Student: The target is a DUF4352 domain-containing protein from Bacillales: MKSKLLRSVIGGTLLLTLTACGDAEVQKVNGEKQEESAPKEETTQPEFYKLGETISVDGMEVTVHSASWGTPVAGVEPQGGKVLRLEVTATNNSSDNGFIDSTEFDVATPDGTMAEEYFGNDDANMFGGEIKKSKQIKGVLEFDVTEADFYEVYYEPSFTLKENAEVKWKVEKSEVK

The starting design is an antibody Fv, numbered sequentially along each chain: VH: QVQLQESGPGLVKPSETLSLTCTVSGFSVSLLFWHWVRQAPGKGLEWLGVIYNGGGTYYNTPFTSRLTISVDTSKNQFSLKLSSVTAADTAVYYCARQQSSSLKHWGQGTLVTVSS VL: EIVLTQSPDFQSVTPKEKVTITCRASQSVGDNLHWYQQKPDQSPKLLIKHASLLMSGIPSRFSGSGSGTDFTLTINSLEAEDAATYYCQQKDFNLITFGQGTKLEIK

This is the structural model for those sequences.
């Protein structure tokens, strides 16, 4: 389906109206490719991606590589009893400088409850910034979670005018090492 | 345990500069997104602007000529300066930390009154 | 700029009733719409992210729904402590806007 971008150019000439809010270009870059067989031009991305799949959102390639149980820091006990630790990589393959940081990620449990960030470890939830064209950044996220059958990991770009830029990975409990 | 606390003078004279500081604990102010929001008495929330990654800023359109947001990483603080204030700038001022596209952590707010 | 319009501006409510608050965006925001509760003399508190995702520690009587331009916050069995002003919020690029607010008072 075509994106819905609505932009108005005001002047004494023909109005060239572009749809102002179009869909973000979201596609899997590595791993299992989803075939599009329908004649319709719409985004047919799966609702959830798997760990290790690299997803491009308007040229920002994001991968949630792995999940593990983080080690709680003494005196900073997770209220949910567990620390979910995620390793992420972002590569800017867009035409301009891009931006990514840890605040663009969220985690939810199956009941739809959003997890709190876990700030006990120095290397977690502290990555980000401007990424020059063709450059990469790596980082770690940690979330305070209850034990659950799976976790949904959300990524949403901070600097976008487009709809449907959100990407989700599903992390099964059995995949948390 | 990210905590934010606003501080600054509660009374500012018309035409002067309103200056506030948000002290952040439990997280480094040099990373991520830090916001100012205000609320005039009896009115709704009004977003003022954001500073991110120690230097980049975006301001709400009505404030672009009067507003400066800055960061002091050595004190783990970020600050608001609003110049040429009038009585219309009387409000409770909040600092907030962004997570995703929402504002998750808020300071308690500080009332600033603009009066002669 | 995306304008968020809430309805109603004010509602007097009875405990245990179901309460519905709406937020309409002037342009589609997908599911990128968030809800806040602000009790008198307190800071806003994030209730719901992404239209429907309930924050940790928020009672299950709160729920959110909608996508695109039309969004709803529902309080399924109102408690006296829910008397507050409720705001919707979106982020478009780096610009944040709030709805004008919906004030709930207990009869």
């Amino acid at each position: 389906m075509k994106s819905k971008l609505l932009r108005s150019v005001i002047g004494g000439t023909l109005l060239l109206t572009l749809t102002a809010c179009g869909d973000a270009e979201v596609q899997k870059v590595n791993g299992e490719k989803q075939e599009e067989s329908a004649p319709k031009e719409e985004t047919t991305q799966p609702e959830f991606y798997k760990l290790g799949e690299t997803i491009s959102v308007d040229g920002m390639e994001v991968t949630v590589h792995s999940a593990s149980w983080g080690t709680p820091v003494a005196g900073v006990e997770p209220q949910g009893g567990k620390v979910l630790r995620l390793e992420v990589t972002a590569t800017n393959n867009s035409s301009d400088n891009g931006f990514i940081d840890s605040t663009e990620f969220d985690v939810a449990t199956p009941d739809g409850t959003m997890a709190e960030e876990y700030f006990g470890n120095d290397d977690a939830n502290m990555f980000g910034g401007e990424i020059k064209k063709s450059k990469q950044i790596k980082g770690v996220l940690e979330f305070d979670v209850t034990e659950a059958d799976f976790y949904e990991v959300y990524y949403e770009p901070s600097f976008t005018l487009k709809e449907n830029a959100e990407v989700k990975w599903k992390v099964e409990k059995s995949e948390v090492k | 345990q990210v905590q934010l606390q606003e501080s600054g003078p509660g009374l500012v004279k018309p035409s002067e500069t309103l200056s506030l500081t948000c002290t952040v604990s439990g997280f480094s102010v040099s990373l991520l997104f830090w916001h100012w929001v205000r609320q005039a008495p009896g009115k709704g929330l009004e977003w003022l602007g954001v500073i991110y990654n120690g230097g980049g800023t975006y301001y709400n359109t009505p404030f672009t000529s009067r507003l400066t947001i800055s960061v002091d990483t050595s004190k783990n603080q970020f600050s608001l300066k609003l110049s040429s204030v009038t009585a219309a700038d009387t409000a409770v001022y909040y600092c907030a930390r962004q997570q995703s596209s929402s504002l998750k952590h808020w300071g308690q707010g500080t009332l600033v009154t603009v009066s002669s | 700029e995306i304008v968020l319009t809430q309805s109603p501006d004010f509602q007097s409510v009875t405990p245990k009733e179901k309460v519905t608050i709406t937020c309409r965006a002037s342009q589609s925001v997908g599911d990128n719409l968030h809800w806040y509760q602000q009790k008198p003399d307190q800071s806003p508190k994030l209730l719901i992210k992404h239209a429907s995702l309930l924050m940790s520690g928020i009672p299950s009587r709160f729920s959110g729904s909608g996508s695109g331009t039309d969004f709803t916050l529902t309080i399924n069995s109102l408690e006296a402590e829910d008397a507050a002003t409720y705001y919707c919020q979106q982020k478009d690029f780096n610009l944040i806007t709030f709805g004008q607010g919906t004030k709930l008072e207990i009869k």

How does it sit?

Tutor: All structures and binding effects here are computed predictions, not experimental findings. Heavy Phe33 rests against target Phe99, Ser158 and Phe159, while CDR-H3 meets the target's acidic Asp106, Glu116, Glu117 and Glu156. CDR-L2 lies along the target strand carrying Gly112 and Met114.

Student: What does light Leu53 to Tyr do?

Tutor: It is predicted to boost binding greatly, and this becomes the working design. In CDR-L2, leucine packs against target Gly112, Met114 and Tyr154. Tyrosine trades Tyr154 for Ala108 and hydrogen-bonds to target Glu152 and Lys168. Its ring probably preserves the packing while its hydroxyl reaches polar partners that leucine cannot use. Heavy Lys104 also gains a salt bridge to target Glu117.

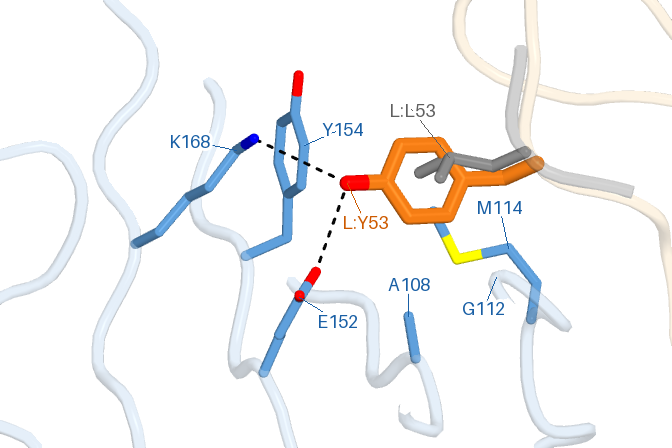
Light Leu53 (gray) to Tyr (orange), with target Ala108, Gly112, Met114, Glu152, Tyr154 and Lys168 in blue. Dashes in these pictures mark polar contacts in a single prediction; some don't hold up in repeat predictions, and the text doesn't count them.

Student: And heavy Phe33 to Tyr?

Tutor: That design is far inferior by the score. The CDR-H1 ring keeps target Phe99 but loses Ser158 and Phe159, suggesting that this largely aromatic patch accommodates the added hydroxyl poorly.

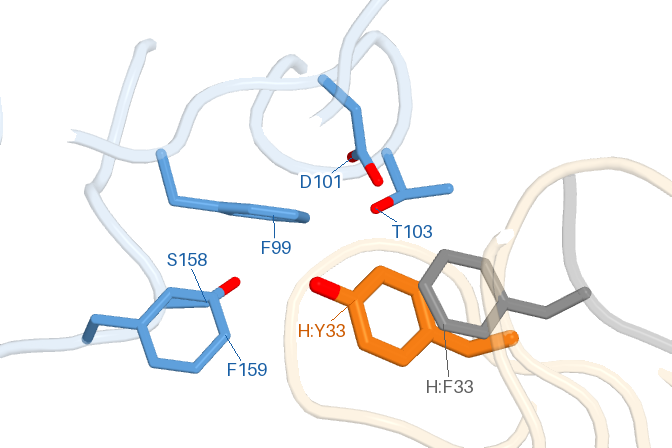
Heavy Phe33 to Tyr, with target Phe99, Ser158 and Phe159.

Student: What about heavy Phe33 to Asn?

Tutor: The calculation strongly disfavors it. The pose is too uncertain to assign contacts, but a small polar amide is presumably a poor substitute for a ring against target Phe99 and Phe159.

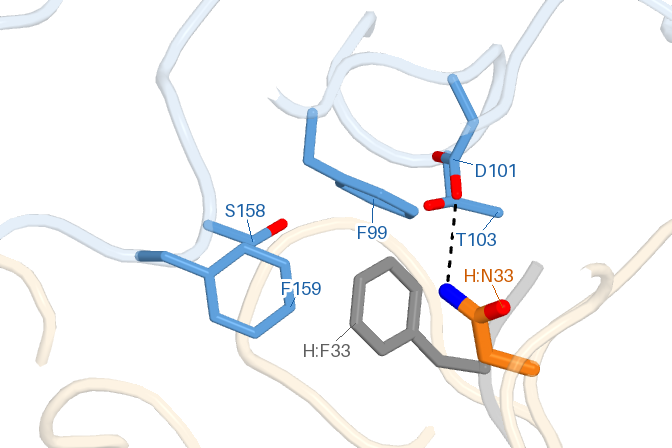
Heavy Phe33 to Asn, with target Phe99, Ser158 and Phe159.

Student: How does heavy Ser101 to Ile fare?

Tutor: It is predicted to diminish binding sharply. In the working design, this CDR-H3 serine just grazes target Glu156. Isoleucine finds no lasting contact, and heavy Lys104 loses its bridge to target Glu117. A bulky hydrocarbon may fit badly beside the Glu156 carboxylate.

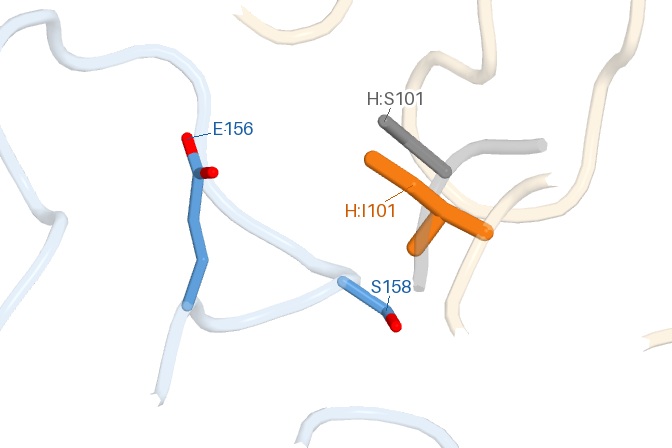
Heavy Ser101 to Ile, with target Glu156 and Ser158.

Student: What happens with heavy Gln99 to Asn?

Tutor: By the score, it is inferior. From CDR-H3, glutamine packs against target Thr103 and Glu117 and hydrogen-bonds to Asp106 and the Phe105 backbone. Asparagine bonds only to Glu117, and heavy Ser100 loses its bond to target Asp106. One carbon shorter, the side chain probably cannot reach the same partners.

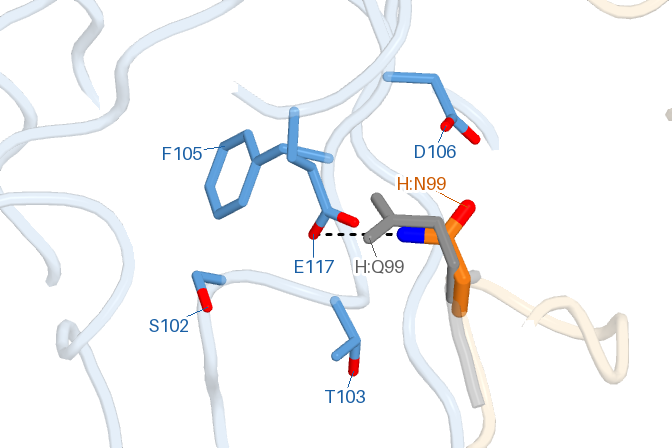
Heavy Gln99 to Asn, with target Thr103, Phe105, Asp106 and Glu117.

Student: And heavy Phe33 to Pro?

Tutor: This mutation is disfavored by the calculation. Proline touches target Thr103 instead of Phe99, Ser158 and Phe159. Heavy Tyr58 picks up target Phe159, but light Asn94 loses it, and heavy Leu32 and Lys104 part from target Asp101 and Glu117, respectively. Lost aromatic packing is the likely cost, though the contacts do not explain why proline suffers less than tyrosine.

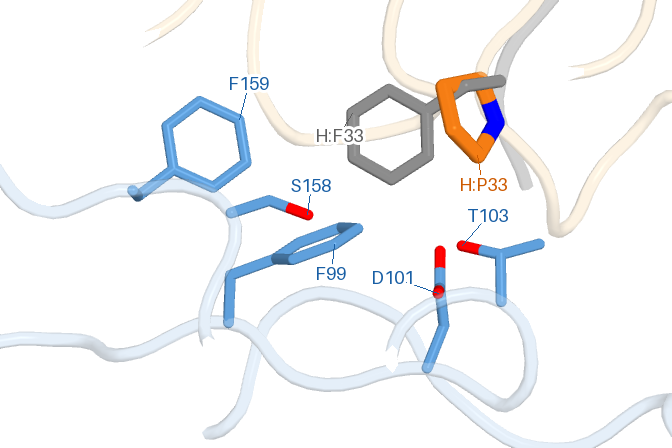
Heavy Phe33 to Pro, with target Phe99, Thr103 and Phe159.

Student: What does heavy Ser100 to Thr do?

Tutor: The calculation favors it, so it joins light Tyr53 in the working design. Either CDR-H3 residue makes a backbone-to-backbone hydrogen bond with target Thr103 and also bonds to Asp106. Threonine additionally packs against target Glu104, Phe105, Asp106 and Glu156, so its methyl seems to fill spare room without sacrificing the hydroxyl. Heavy Lys104 loses its bridge to target Glu117 here too, suggesting that bridge is dispensable.

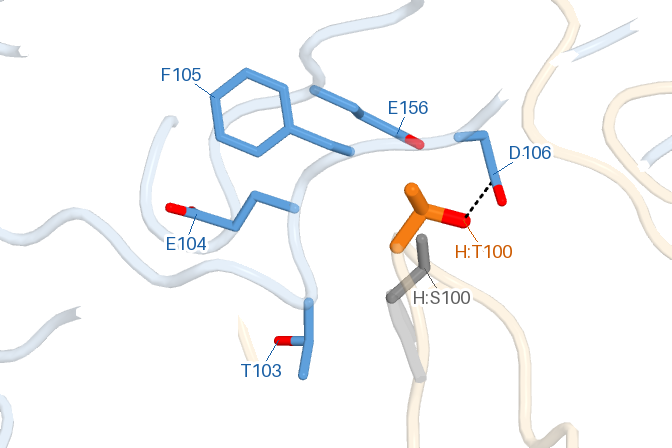
Heavy Ser100 to Thr, with target Thr103, Glu104, Phe105, Asp106 and Glu156.

Student: What about heavy Tyr59 to Arg?

Tutor: Predicted binding is about the same, and tyrosine stays. Neither residue holds a target contact from this CDR-H2 position. Light Phe93 gains packing against target Thr160, without evident benefit.

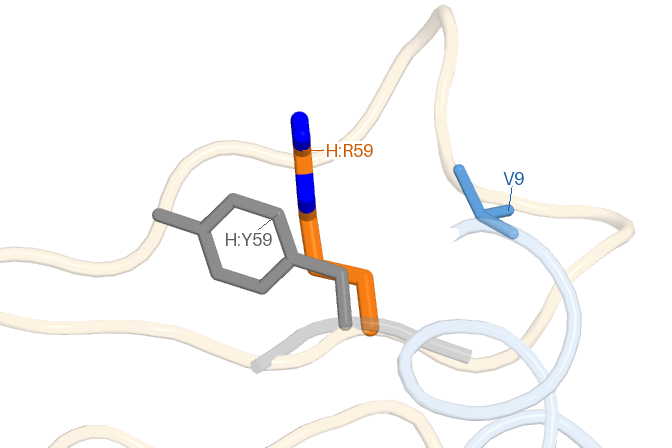
Heavy Tyr59 to Arg, with target Val9.

Student: And heavy Thr57 to Ile?

Tutor: The design is roughly level by the score and is not kept. This CDR-H2 position has no stable target contact before or after, so the extra hydrocarbon probably has nothing to pack against.

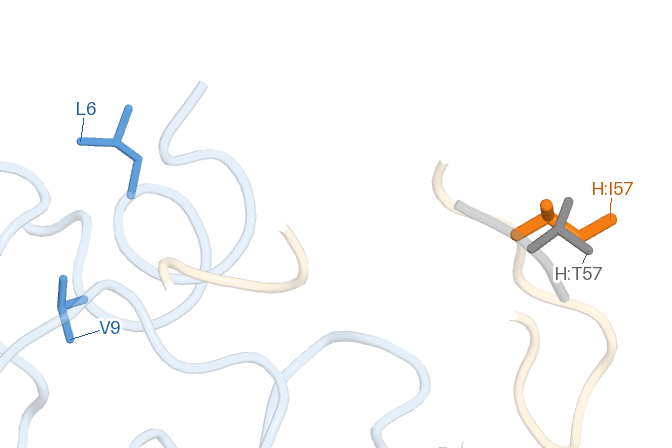
Heavy Thr57 to Ile, with target Leu6 and Val9.

Student: How does heavy Leu32 to Gly fare?

Tutor: It is superior by the score and enters the working design. Leucine in CDR-H1 leans on target Thr103, whereas glycine hydrogen-bonds through its backbone to target Asp101. Removing the side chain may give the loop the room or flexibility to make that bond.

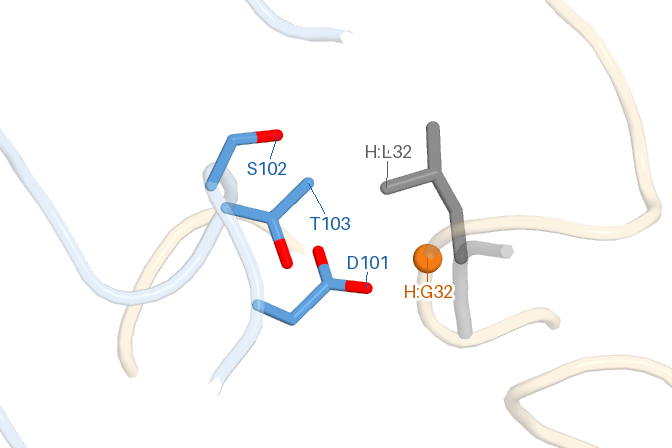
Heavy Leu32 to Gly, with target Asp101, Ser102 and Thr103.

Student: With that glycine next door, what does heavy Phe33 to Pro do?

Tutor: Again it is predicted to diminish binding. Proline exchanges target Phe99, Ser158 and Phe159 for Thr103. Heavy Gly32 also loses its bond to target Asp101, and heavy Phe27 leaves target Met126. A flexible neighbor apparently cannot compensate for the missing ring.

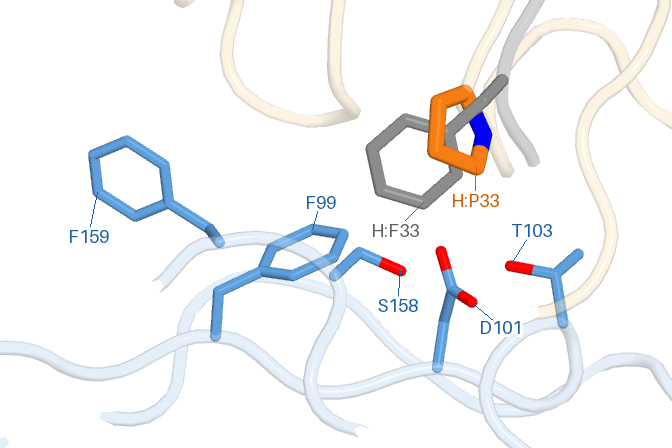
Heavy Phe33 to Pro, with target Phe99, Asp101, Thr103 and Phe159.

Student: What happens with light His50 to Met?

Tutor: The calculation has no clear preference, so histidine remains. It hydrogen-bonds from CDR-L2 to target Glu156, while methionine only brushes target Met114, Glu156 and Glu166. That bond may matter little because Glu156 has other partners, heavy Ser101 and light Asn32.

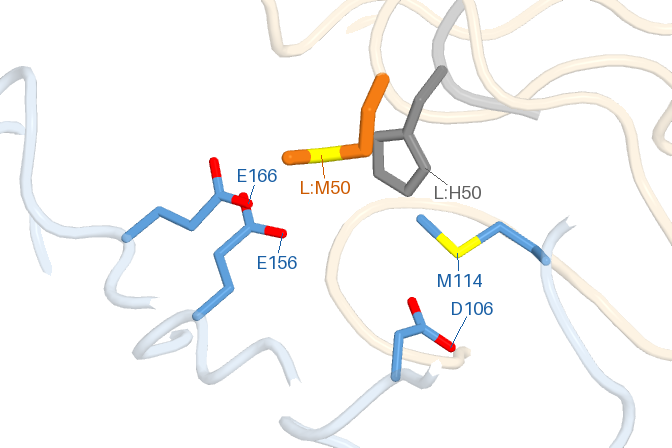
Light His50 to Met, with target Met114, Glu156 and Glu166.

Student: And light Ser28 to Val?

Tutor: Predicted binding hardly moves, and serine stays. Both residues merely skim target Glu163 from CDR-L1. Heavy Phe27 and His105 gain packing on target Asn125 and Phe119, respectively, while light Asn32 loses its bond to target Glu156, changes that may offset one another.

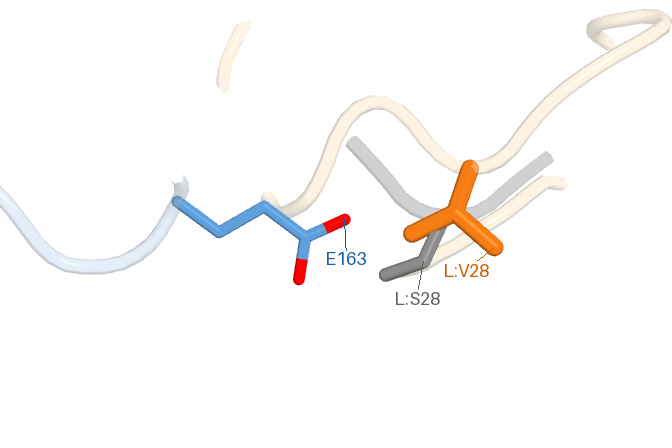
Light Ser28 to Val, with target Glu163.

Student: What about heavy Phe27 to Val?

Tutor: It is comparable by the score and is not carried forward. In CDR-H1, phenylalanine covers target Phe119 and Met126, and valine keeps only Phe119. A smaller hydrophobic side chain appears sufficient here.

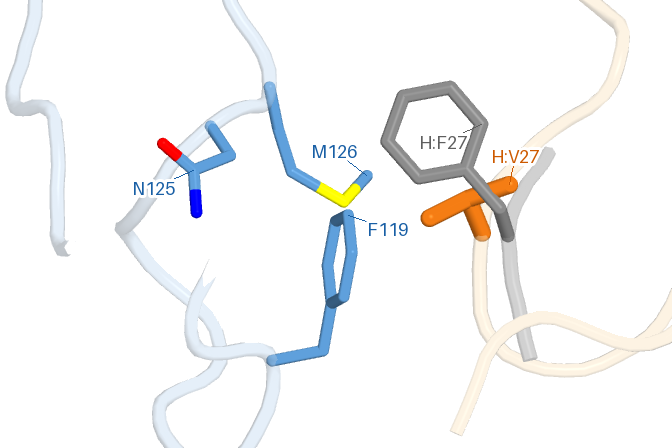
Heavy Phe27 to Val, with target Phe119, Asn125 and Met126.

Student: How does heavy Tyr58 to Gly fare?

Tutor: The calculation finds it about neutral, leaving the working design unchanged. This CDR-H2 position loses its packing on target Phe159, as does light Asn94. Heavy Phe27 and Asn53 gain contact with target Asn125 and Gly129, respectively, perhaps compensating.

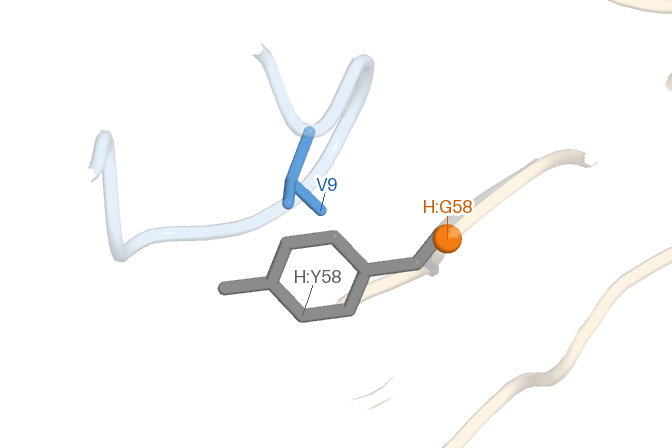
Heavy Tyr58 to Gly, with the old binder overlaid on the new pose and target Val9 drawn.

Student: Which design ranks highest overall?

Tutor: The one combining light Tyr53, heavy Thr100 and heavy Gly32. It is far superior to the start by the score, and its interface is predicted with confidence: VH: QVQLQESGPGLVKPSETLSLTCTVSGFSVSLGFWHWVRQAPGKGLEWLGVIYNGGGTYYNTPFTSRLTISVDTSKNQFSLKLSSVTAADTAVYYCARQQTSSLKHWGQGTLVTVSS VL: EIVLTQSPDFQSVTPKEKVTITCRASQSVGDNLHWYQQKPDQSPKLLIKHASYLMSGIPSRFSGSGSGTDFTLTINSLEAEDAATYYCQQKDFNLITFGQGTKLEIK

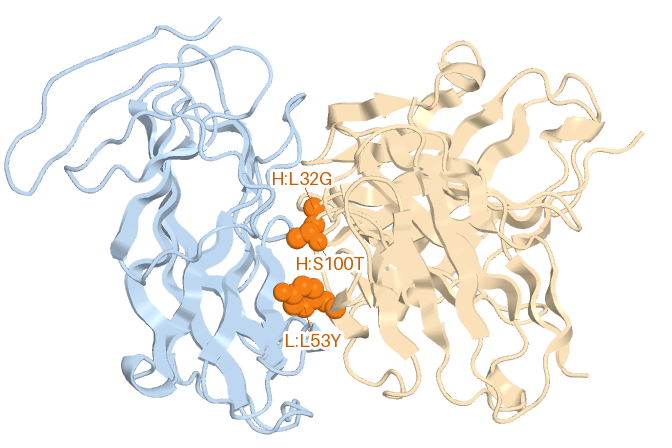
The whole final complex, with the target pale blue, the binder pale orange and the mutated positions as orange spheres.

Student: So what does this target want from a binder?

Tutor: The predictions favor tyrosine at light 53, packing on target Met114 while reaching Glu152, and phenylalanine at heavy 33, against target Phe99 and Phe159. Around target Asp106 and Glu156, they favor a polar heavy-chain loop: the long amide of Gln99, the hydroxyl and methyl of Thr100, and a small Ser101. Glycine is preferred to leucine at heavy 32, where the backbone meets target Asp101.

They argue against tyrosine, asparagine or proline at heavy 33, a shorter amide at heavy 99 and bulky isoleucine at heavy 101. The mutations at heavy 27, 57, 58 and 59 and light 28 and 50 make little predicted difference.